The target was 3-dehydroquinate dehydratase from an unclassified Spirochaetota bacterium.

Target sequence: MICVSIADVSIEEACNIASRAEICEIRLDRLNFEESHLPELFGCGNTVATFRPCKKADDELRMKTLARAIECGATYVDVEVENSDSFKKYIKDCASTHKCKTIVSYHDYEKTPSMRELELLINWCFDSGADIAKIACFNSSYCDAARILSLYSFDRPIISIGMGEAGKITRVAAILLGAPFTYASIDEGKGTAPGQIDSVTLTKIIDLIRGSNGK

Starting nanobody, numbered sequentially along the chain: DVQLVESGGGSVQAGGSLRLSCAASGKTSDYYAMGWFRQAPGKEREGVAAGFAKIDLTYYADSVKGRFTVSLDNAENTVYLQMNSLKPEDTALYYCAAGRFPGGLALSAEGYDYWGQGTQVTVSS

In silico complex, binder last:
């Protein structure tokens, strides 16, 4: 599946996109929403509830909003591994009660850690209650991208993504190497992370590699 | 409610060494990152070095790579900064910080909720 990242649009537009996408990530930190909007945002399809740290919300508000998104029908919830143990436990417990899967994520915007460090990060994600571990690291070289892709040899469900220009190949390869889904932007240039590819282009590339329509 | 107490600052000649320490107390289970920041007179506070309490993963500013080493002692809830080959431009007020969520950038002050009072490091030429 290709997960469309939704950010920097009106709530009306976000709901419209969510109703059409195979799966979408709702970036609550990047939307101007009210609590009354959550049933519509998370009730109309396969959604990933994401609320990154931001100035408009403290951790308590983030935690309660994510829990509400789960109650409204989110299929996945994304929780940063660096959150407190109480935050991660609260969200995991809520997700388990509502048939929602927990993604525990780590982002490194400065570098791609060593192979040993990446393995420690994956283990930390799963020890934090992950159903899926997500690793997203800035790739300064194609060697970094290769290291990111090597994580798919880990015998557990992961999403391993390289950020930046050198990491674009990892967004294509992720789904082909066993990731549950990869992340794409709505349109060219409307990404939520460095090096994101638009969903139409990403679909075309994957289809060309697989041959026609899931053979 | 976390309290951070720095120690080990002082004056040293260029090329010398100092070791800073920072003891954390209180709700230490509420954070996973500890780091060192510095602020020189007339400059903005900058990240120097950081590490995670739960895993052996460290980050360094380019200006200190190879000279400074951050380490964490989880049993003592203490972070250390070993500063070798000190230069006059390392002169600053050094702050210890702890964060519940560093925002994906270990050397960014935004991710740190708790701060020490700072300890002065002075490197003379």
């Amino acid at each position: 599946m290709i997960c469309v990242s939704i950010a920097d649009v009106s709530i009306e537009e976000a709901c419209n996109i969510a109703s059409r996408a195979e799966i979408c990530e709702i970036r609550l930190d990047r939307l101007n929403f009210e609590e009354s909007h959550l049933p519509e945002l998370f009730g109309c399809g396969n959604t990933v509830a994401t609320f990154r740290p931001c100035k408009k919300a403290d951790d308590e508000l983030r935690m309660k909003t994510l829990a509400r998104a789960i109650e409204c029908g989110a299929t996945y919830v994304d929780v940063e591994v660096e959150n407190s143990d109480s935050f991660k436990k609260y969200i995991k417990d809520c997700a388990s009660t509502h048939k929602c899967k927990t993604i525990v994520s780590y982002h490194d915007y400065e570098k791609t850690p060593s192979m040993r460090e990446l393995e420690l990060l994956i283990n930390w994600c799963f020890d934090s209650g992950a159903d899926i571990a997500k690793i997203a690291c800035f790739n300064s070289s194609y060697c970094d991208a290769a290291r990111i892709l090597s994580l798919y040899s880990f015998d557990r469900p992961i999403i391993s993504i390289g950020m930046g220009e050198a990491g674009k190949i990892t967004r294509v390869a992720a789904i082909l190497l066993g990731a549950p889904f990869t992340y794409a932007s709505i349109d060219e240039g409307k990404g939520t992370a460095p090096g994101q590819i638009d969903s139409v282009t990403l679909t075309k590339i994957i289809d060309l590699i697989r041959g026609s329509n899931g053979k | 409610d976390v309290q951070l107490v720095e120690s080990g600052g002082g004056s040293v000649q260029a090329g010398g060494s100092l070791r800073l320490s920072c003891a954390a107390s209180g709700k230490t289970s509420d954070y996973y990152a500890m780091g060192w920041f510095r602020q020189a007179p007339g400059k903005e506070r900058e990240g120097v070095a950081a590490g995670f309490a739960k895993i052996d993963l460290t980050y360094y500013a380019d200006s200190v790579k190879g000279r400074f080493t951050v380490s964490l002692d989880n049993a003592e809830n203490t972070v250390y900064l070993q500063m070798n080959s000190l230069k006059p431009e390392d002169t600053a007020l050094y702050y210890c910080a702890a964060g519940r969520f560093p925002g994906g950038l270990a050397l960014s002050a935004e991710g740190y909720d708790y701060w020490g009072q700072g300890t002065q490091v002075t490197v003379s030429s």

All structures and binding outcomes here were computed predictions, not experimental measurements.

Round 1 introduced I55L and F101Y. In their presence, predicted binding appeared diminished. In the template (the best design so far), I55 in CDR2 rested against the target's helical L120 and L121, while F101 in CDR3 only grazed target E82. The variant could not be docked reliably, so the effects of reshaping one side chain and adding a hydroxyl to the other could not be separated.

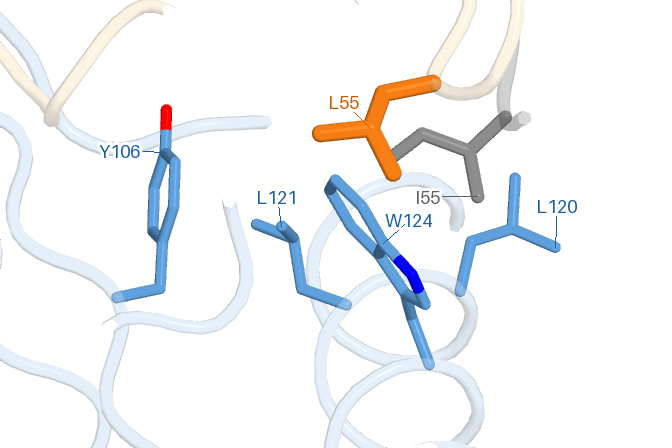
I55L beside target Y106, L120, L121 and W124, with the old side chain gray, the new one orange and target residues blue. The close-ups each come from a single predicted structure, whose polar contacts are dashed; the discussion ignores those that don't recur across predictions.

Round 2 combined G104Y and E110Y in CDR3. After these mutations, predicted affinity was much lower. G104 had lain lightly against target E82, H107, D108 and Y109, and the binder's E110 had just brushed target K55. No dependable pose emerged. A tyrosine may not have fitted where glycine sat so near the target, though the lost negative charge could also have mattered.

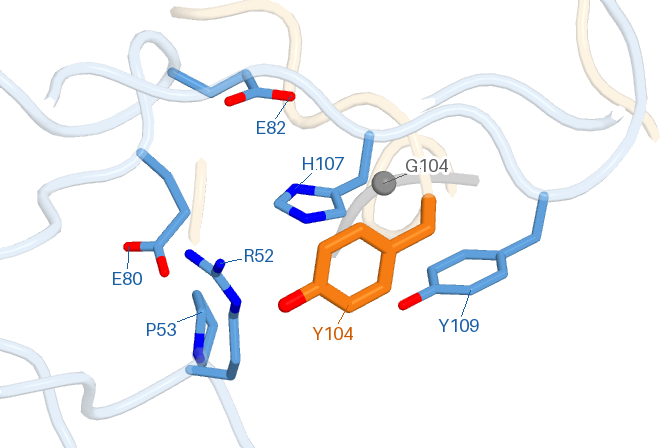
G104Y with target R52, P53, E80, E82, H107 and Y109.

Round 3 tested F52G and I55V in CDR2. Compared with the template, the variant showed a loss of predicted affinity. F52 had nestled against target E82, Y106 and W124, next to I55 on the target's leucine pair. Both mutations removed hydrophobic bulk, which plausibly left this patch poorly covered, but the new pose was too uncertain to confirm that.

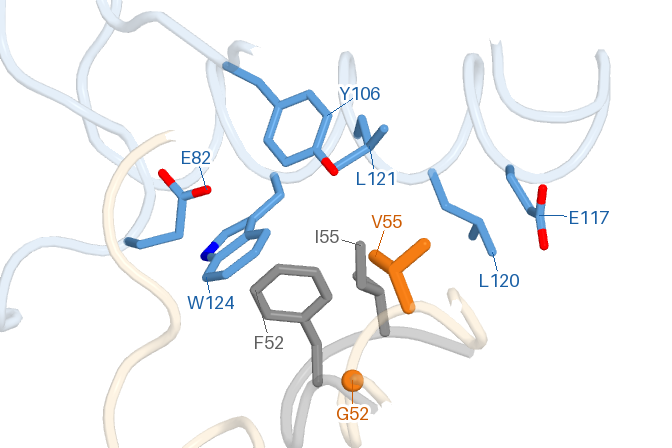
F52G and I55V with target E82, Y106, E117, L120, L121 and W124.

Round 4 paired Y32F with Y59D. In their presence, modelled binding appeared greatly diminished, with no reliable pose. Y32 in CDR1 had touched target S84 and W124 and hydrogen-bonded to D85. Y59 in CDR2 had hydrogen-bonded to target Y106 and D108 and leaned on D108 and K111. Both hydroxyls were removed, and the new aspartate may have been repelled by target D108.

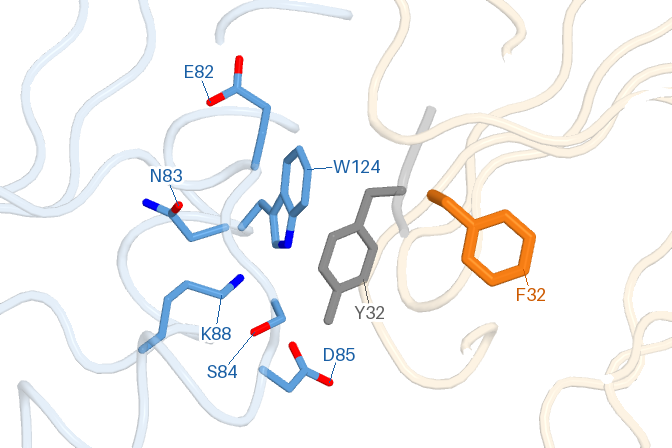
Y32F with target E82, N83, S84, D85, K88 and W124.

Round 5 tried I55L with L107Y. After these mutations, computed affinity was much lower. The binder's L107 in CDR3 had made only slight contact with target E110, and the variant's placement was again uncertain. I55L had now appeared in two weaker variants, hinting that target L120 and L121 preferred the shape of isoleucine, although it was never tested alone.

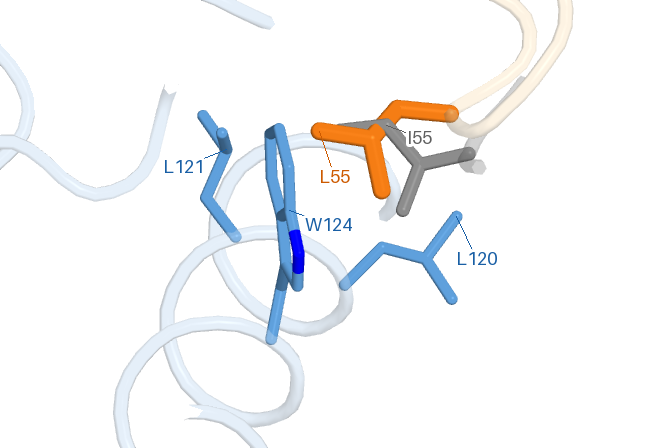
I55L with target L120, L121 and W124.

Round 6 made the single CDR3 mutation L105P. Relative to the template, predicted affinity was essentially unchanged. The leucine had rested on target Y109, whereas the proline met the adjacent E110, and binder K54 gained a salt bridge to target D85. One loop contact seemed to substitute for another, and the starting design remained the template.

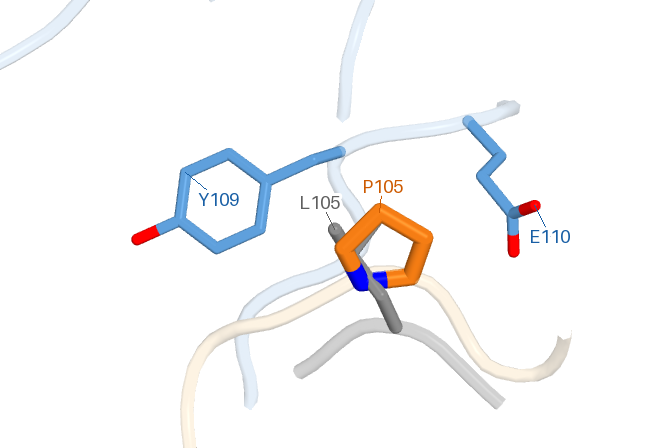
L105P with target Y109 and E110.

Round 7 introduced R100M and G103R in CDR3. In their presence, predicted binding appeared diminished. R100 had skimmed target D59, E82, N83 and S84, and G103 had skimmed Y109. The variant lacked a trustworthy pose. Removing a positive charge near acidic residues could have hurt, as could crowding the loop with a long side chain in place of glycine.

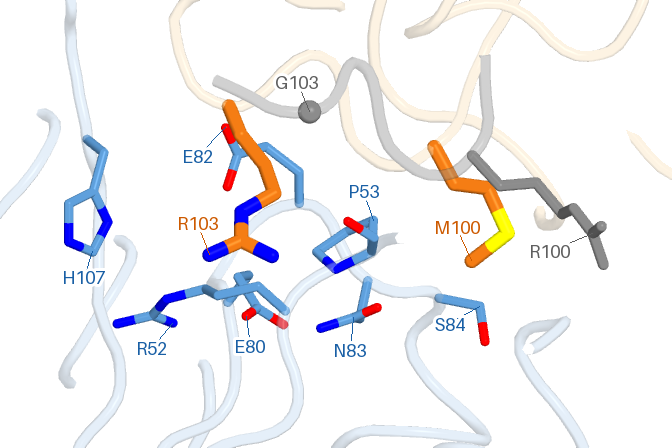
G103R and R100M laid onto the earlier design's pose, with target R52, P53, E80, E82, N83, S84 and H107.

Round 8 tested A53T in CDR2. After this mutation, predicted affinity was higher, and the variant became the template. Neither alanine nor threonine made steady contact with the target. Elsewhere, binder G104 gained a backbone-to-backbone hydrogen bond with target H107, while binder L105 lost its contact with Y109. The effect was presumably indirect, perhaps through the way the binding loops sat.

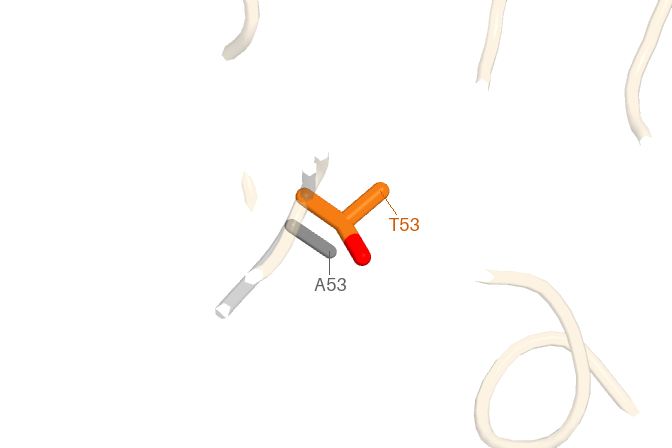
A53T, with no target residue near enough to be drawn.

Round 9 combined L57W and A106L. Compared with the new template, the variant showed a large loss of predicted affinity and could not be placed with confidence. L57 in CDR2 had fitted against target P113, E117 and L121, where tryptophan may have been too bulky. The binder's A106 in CDR3 had hydrogen-bonded through its backbone to target E110, a contact that leucine might also have disturbed.

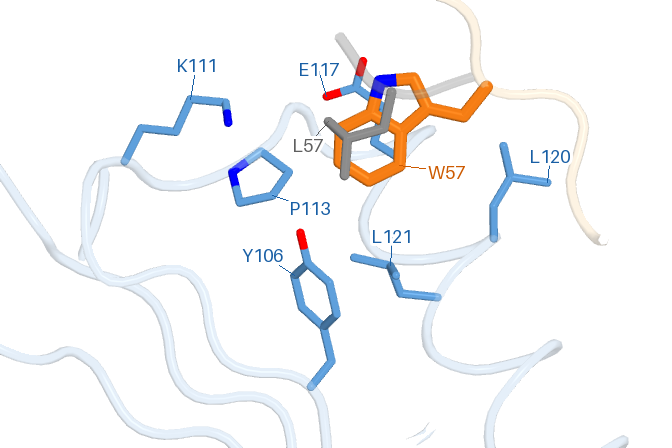
L57W with target Y106, K111, P113, E117, L120 and L121.

Round 10 made P102I in CDR3. In its presence, modelled binding appeared enhanced, and the mutation was carried forward. Both residues only grazed target E82, so the contacts did not explain the gain. Replacing proline frees a backbone NH and relaxes a constraint on the loop, which may have helped.

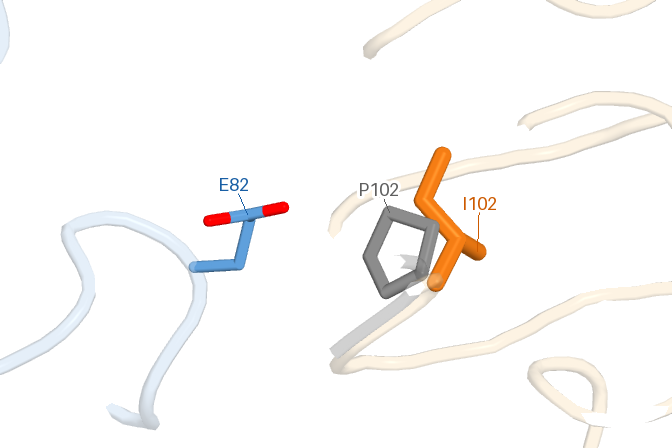
P102I with target E82.

Round 11 paired L57W with F101Y. After these mutations, predicted affinity was much lower. In the template, L57 still met target P113, E117 and L121, and F101 now lay against target P53, E80 and E82. The variant had no credible pose. This second large loss with tryptophan at position 57 strengthened the suspicion of crowding.

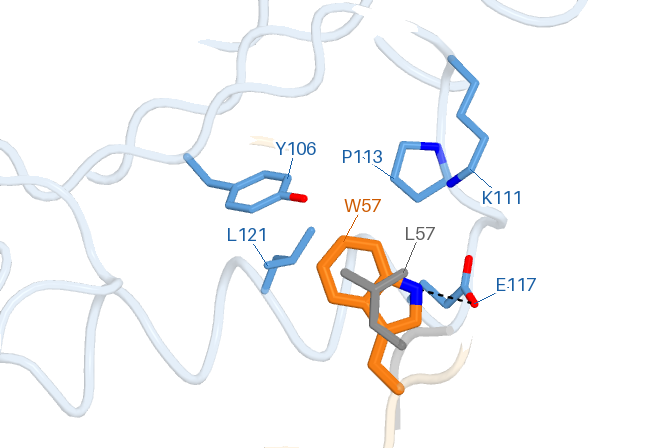
L57W with target Y106, K111, P113, E117 and L121.

Round 12 tested F101Y alone. Relative to the template, it showed no real change in predicted affinity and was not kept. Tyrosine covered target P53, E80 and E82 as phenylalanine had, and binder G103 gained a backbone hydrogen bond to E82. Either ring seemed acceptable, which pointed to L57W as the cause of the loss in round 11 and, less directly, to I55L in round 1.

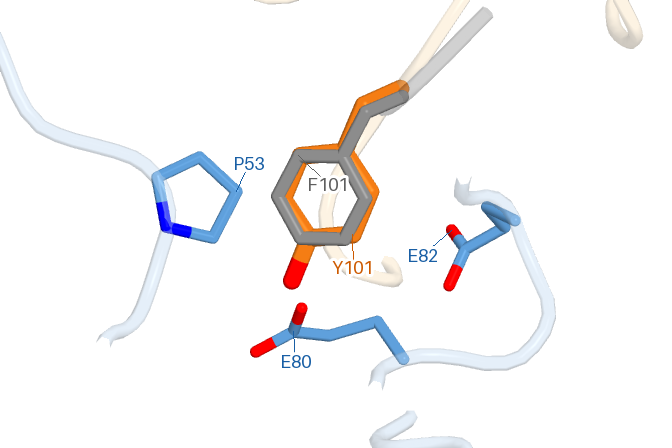
F101Y with target P53, E80 and E82.

Round 13 introduced Y59H and A106P. In their presence, predicted binding appeared enhanced, and both entered the template. H59 gave up tyrosine's hydrogen bond to target Y106 but kept the one to D108, stayed against D108 and K111, and also reached E110. Binder P106, lacking a backbone NH, rested against target E110 instead of hydrogen-bonding to it. Binder T58 gained a backbone hydrogen bond to target E117, and binder L107 settled against target E110. The smaller ring at position 59 may have allowed a closer fit while still supplying a donor for D108.

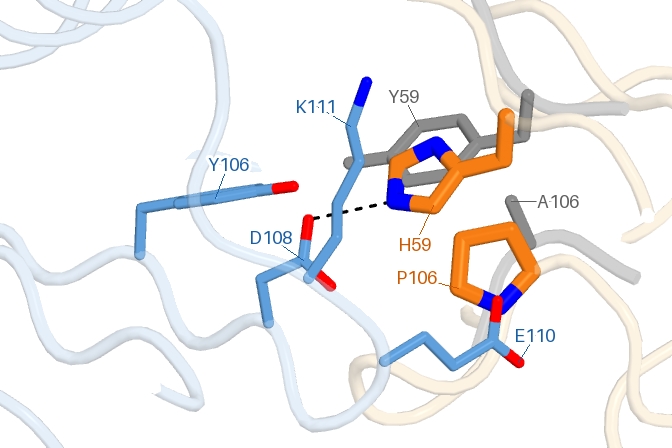
Y59H and A106P with target Y106, D108, E110 and K111.

Round 14 tested the reversion P106A. After it, computed affinity was about the same, and the template kept proline. Alanine restored the backbone hydrogen bond to target E110 in place of proline's side-chain contact. Since either residue served, Y59H was the likelier source of the previous gain.

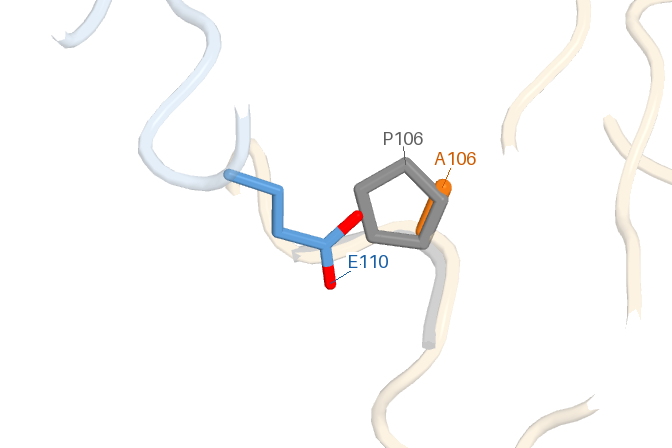
P106A with target E110.

Round 15 combined Y32S and K54E. Compared with the template, the variant showed a gain in predicted affinity, and both mutations were kept. Y32 had by then been leaning on target E82, which serine scarcely reached. E54 retained lysine's contact with target W124 but lost its salt bridge to D85, and binder R100 lost one to target D59. Meanwhile, binder F52 came against target E82, and the backbones of I102 and G103 hydrogen-bonded to it. Removing the tyrosine may have opened access to E82, though neither mutation was tested alone.

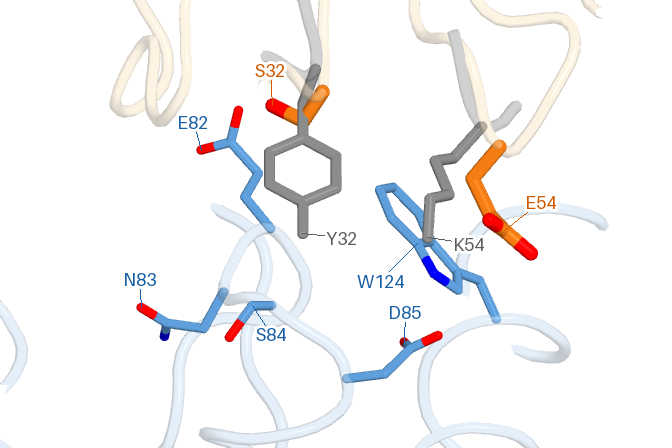
Y32S and K54E with target E82, N83, S84, D85 and W124.

Round 16 made I102Y. In its presence, predicted binding appeared diminished, and the template was retained. The tyrosine lay against target P53 and E80, but the backbone hydrogen bonds from binder positions 102 and 103 to target E82 disappeared, as did F101's contacts with E80 and E82. The new ring apparently competed with F101 for the same surface.

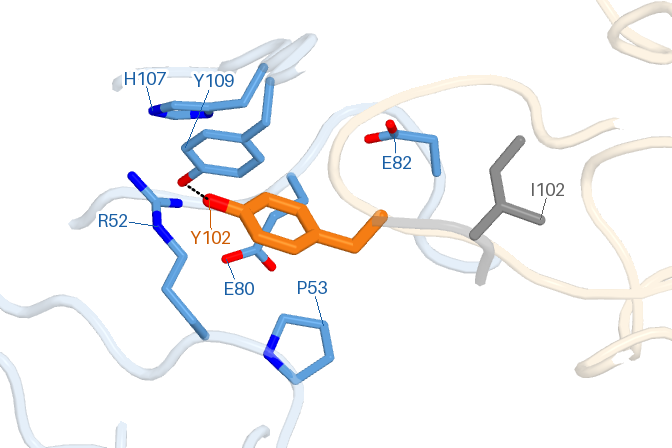
I102Y with target R52, P53, E80, E82, H107 and Y109.

The best design came from round 15 and carried Y32S, A53T, K54E, Y59H, P102I and A106P. Its interface was modelled with confidence, and it was predicted to bind far better than the starting nanobody.

Final sequence: DVQLVESGGGSVQAGGSLRLSCAASGKTSDYSAMGWFRQAPGKEREGVAAGFTEIDLTHYADSVKGRFTVSLDNAENTVYLQMNSLKPEDTALYYCAAGRFIGGLPLSAEGYDYWGQGTQVTVSS

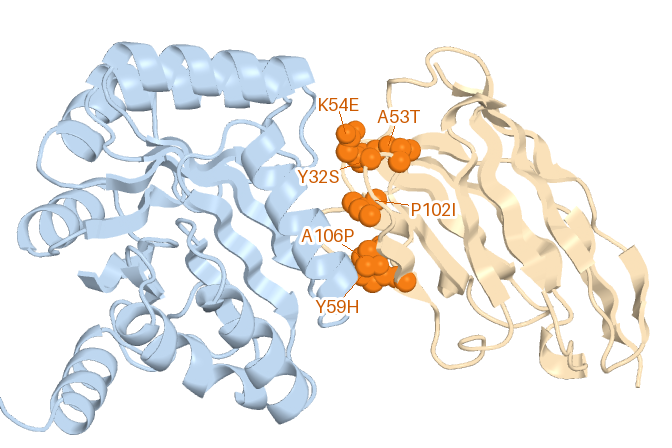
The final complex, with the target pale blue, the binder pale orange and side chains that differ from the start as orange spheres.

The predictions favored a closely fitted hydrophobic CDR2, with F52, I55 and L57 covering target Y106, P113, L120, L121 and W124. Around these, binder D56 formed a salt bridge with target R116, and the T58 backbone bonded to target K111 and E117. Position 59 was best served by histidine, a compact hydrogen-bond partner for target D108.

In CDR3, they favored phenylalanine or tyrosine at 101 against target P53, E80 and E82, followed by isoleucine and two glycines whose backbones bonded to target E82 and Y109. Binder residues 105 to 107 lay along target Y109 and E110, with leucine or proline tolerated at 105 and alanine or proline at 106. Serine at 32 together with glutamate at 54 was preferred despite the lost salt bridges, and threonine at 53 helped without steady target contact.

The clearest things to avoid were tryptophan at binder position 57 and tyrosine at 102. On evidence from paired mutations only, the predictions also disfavored shrinking F52, altering I55, placing aspartate at 59, and putting large side chains at 103 or 104.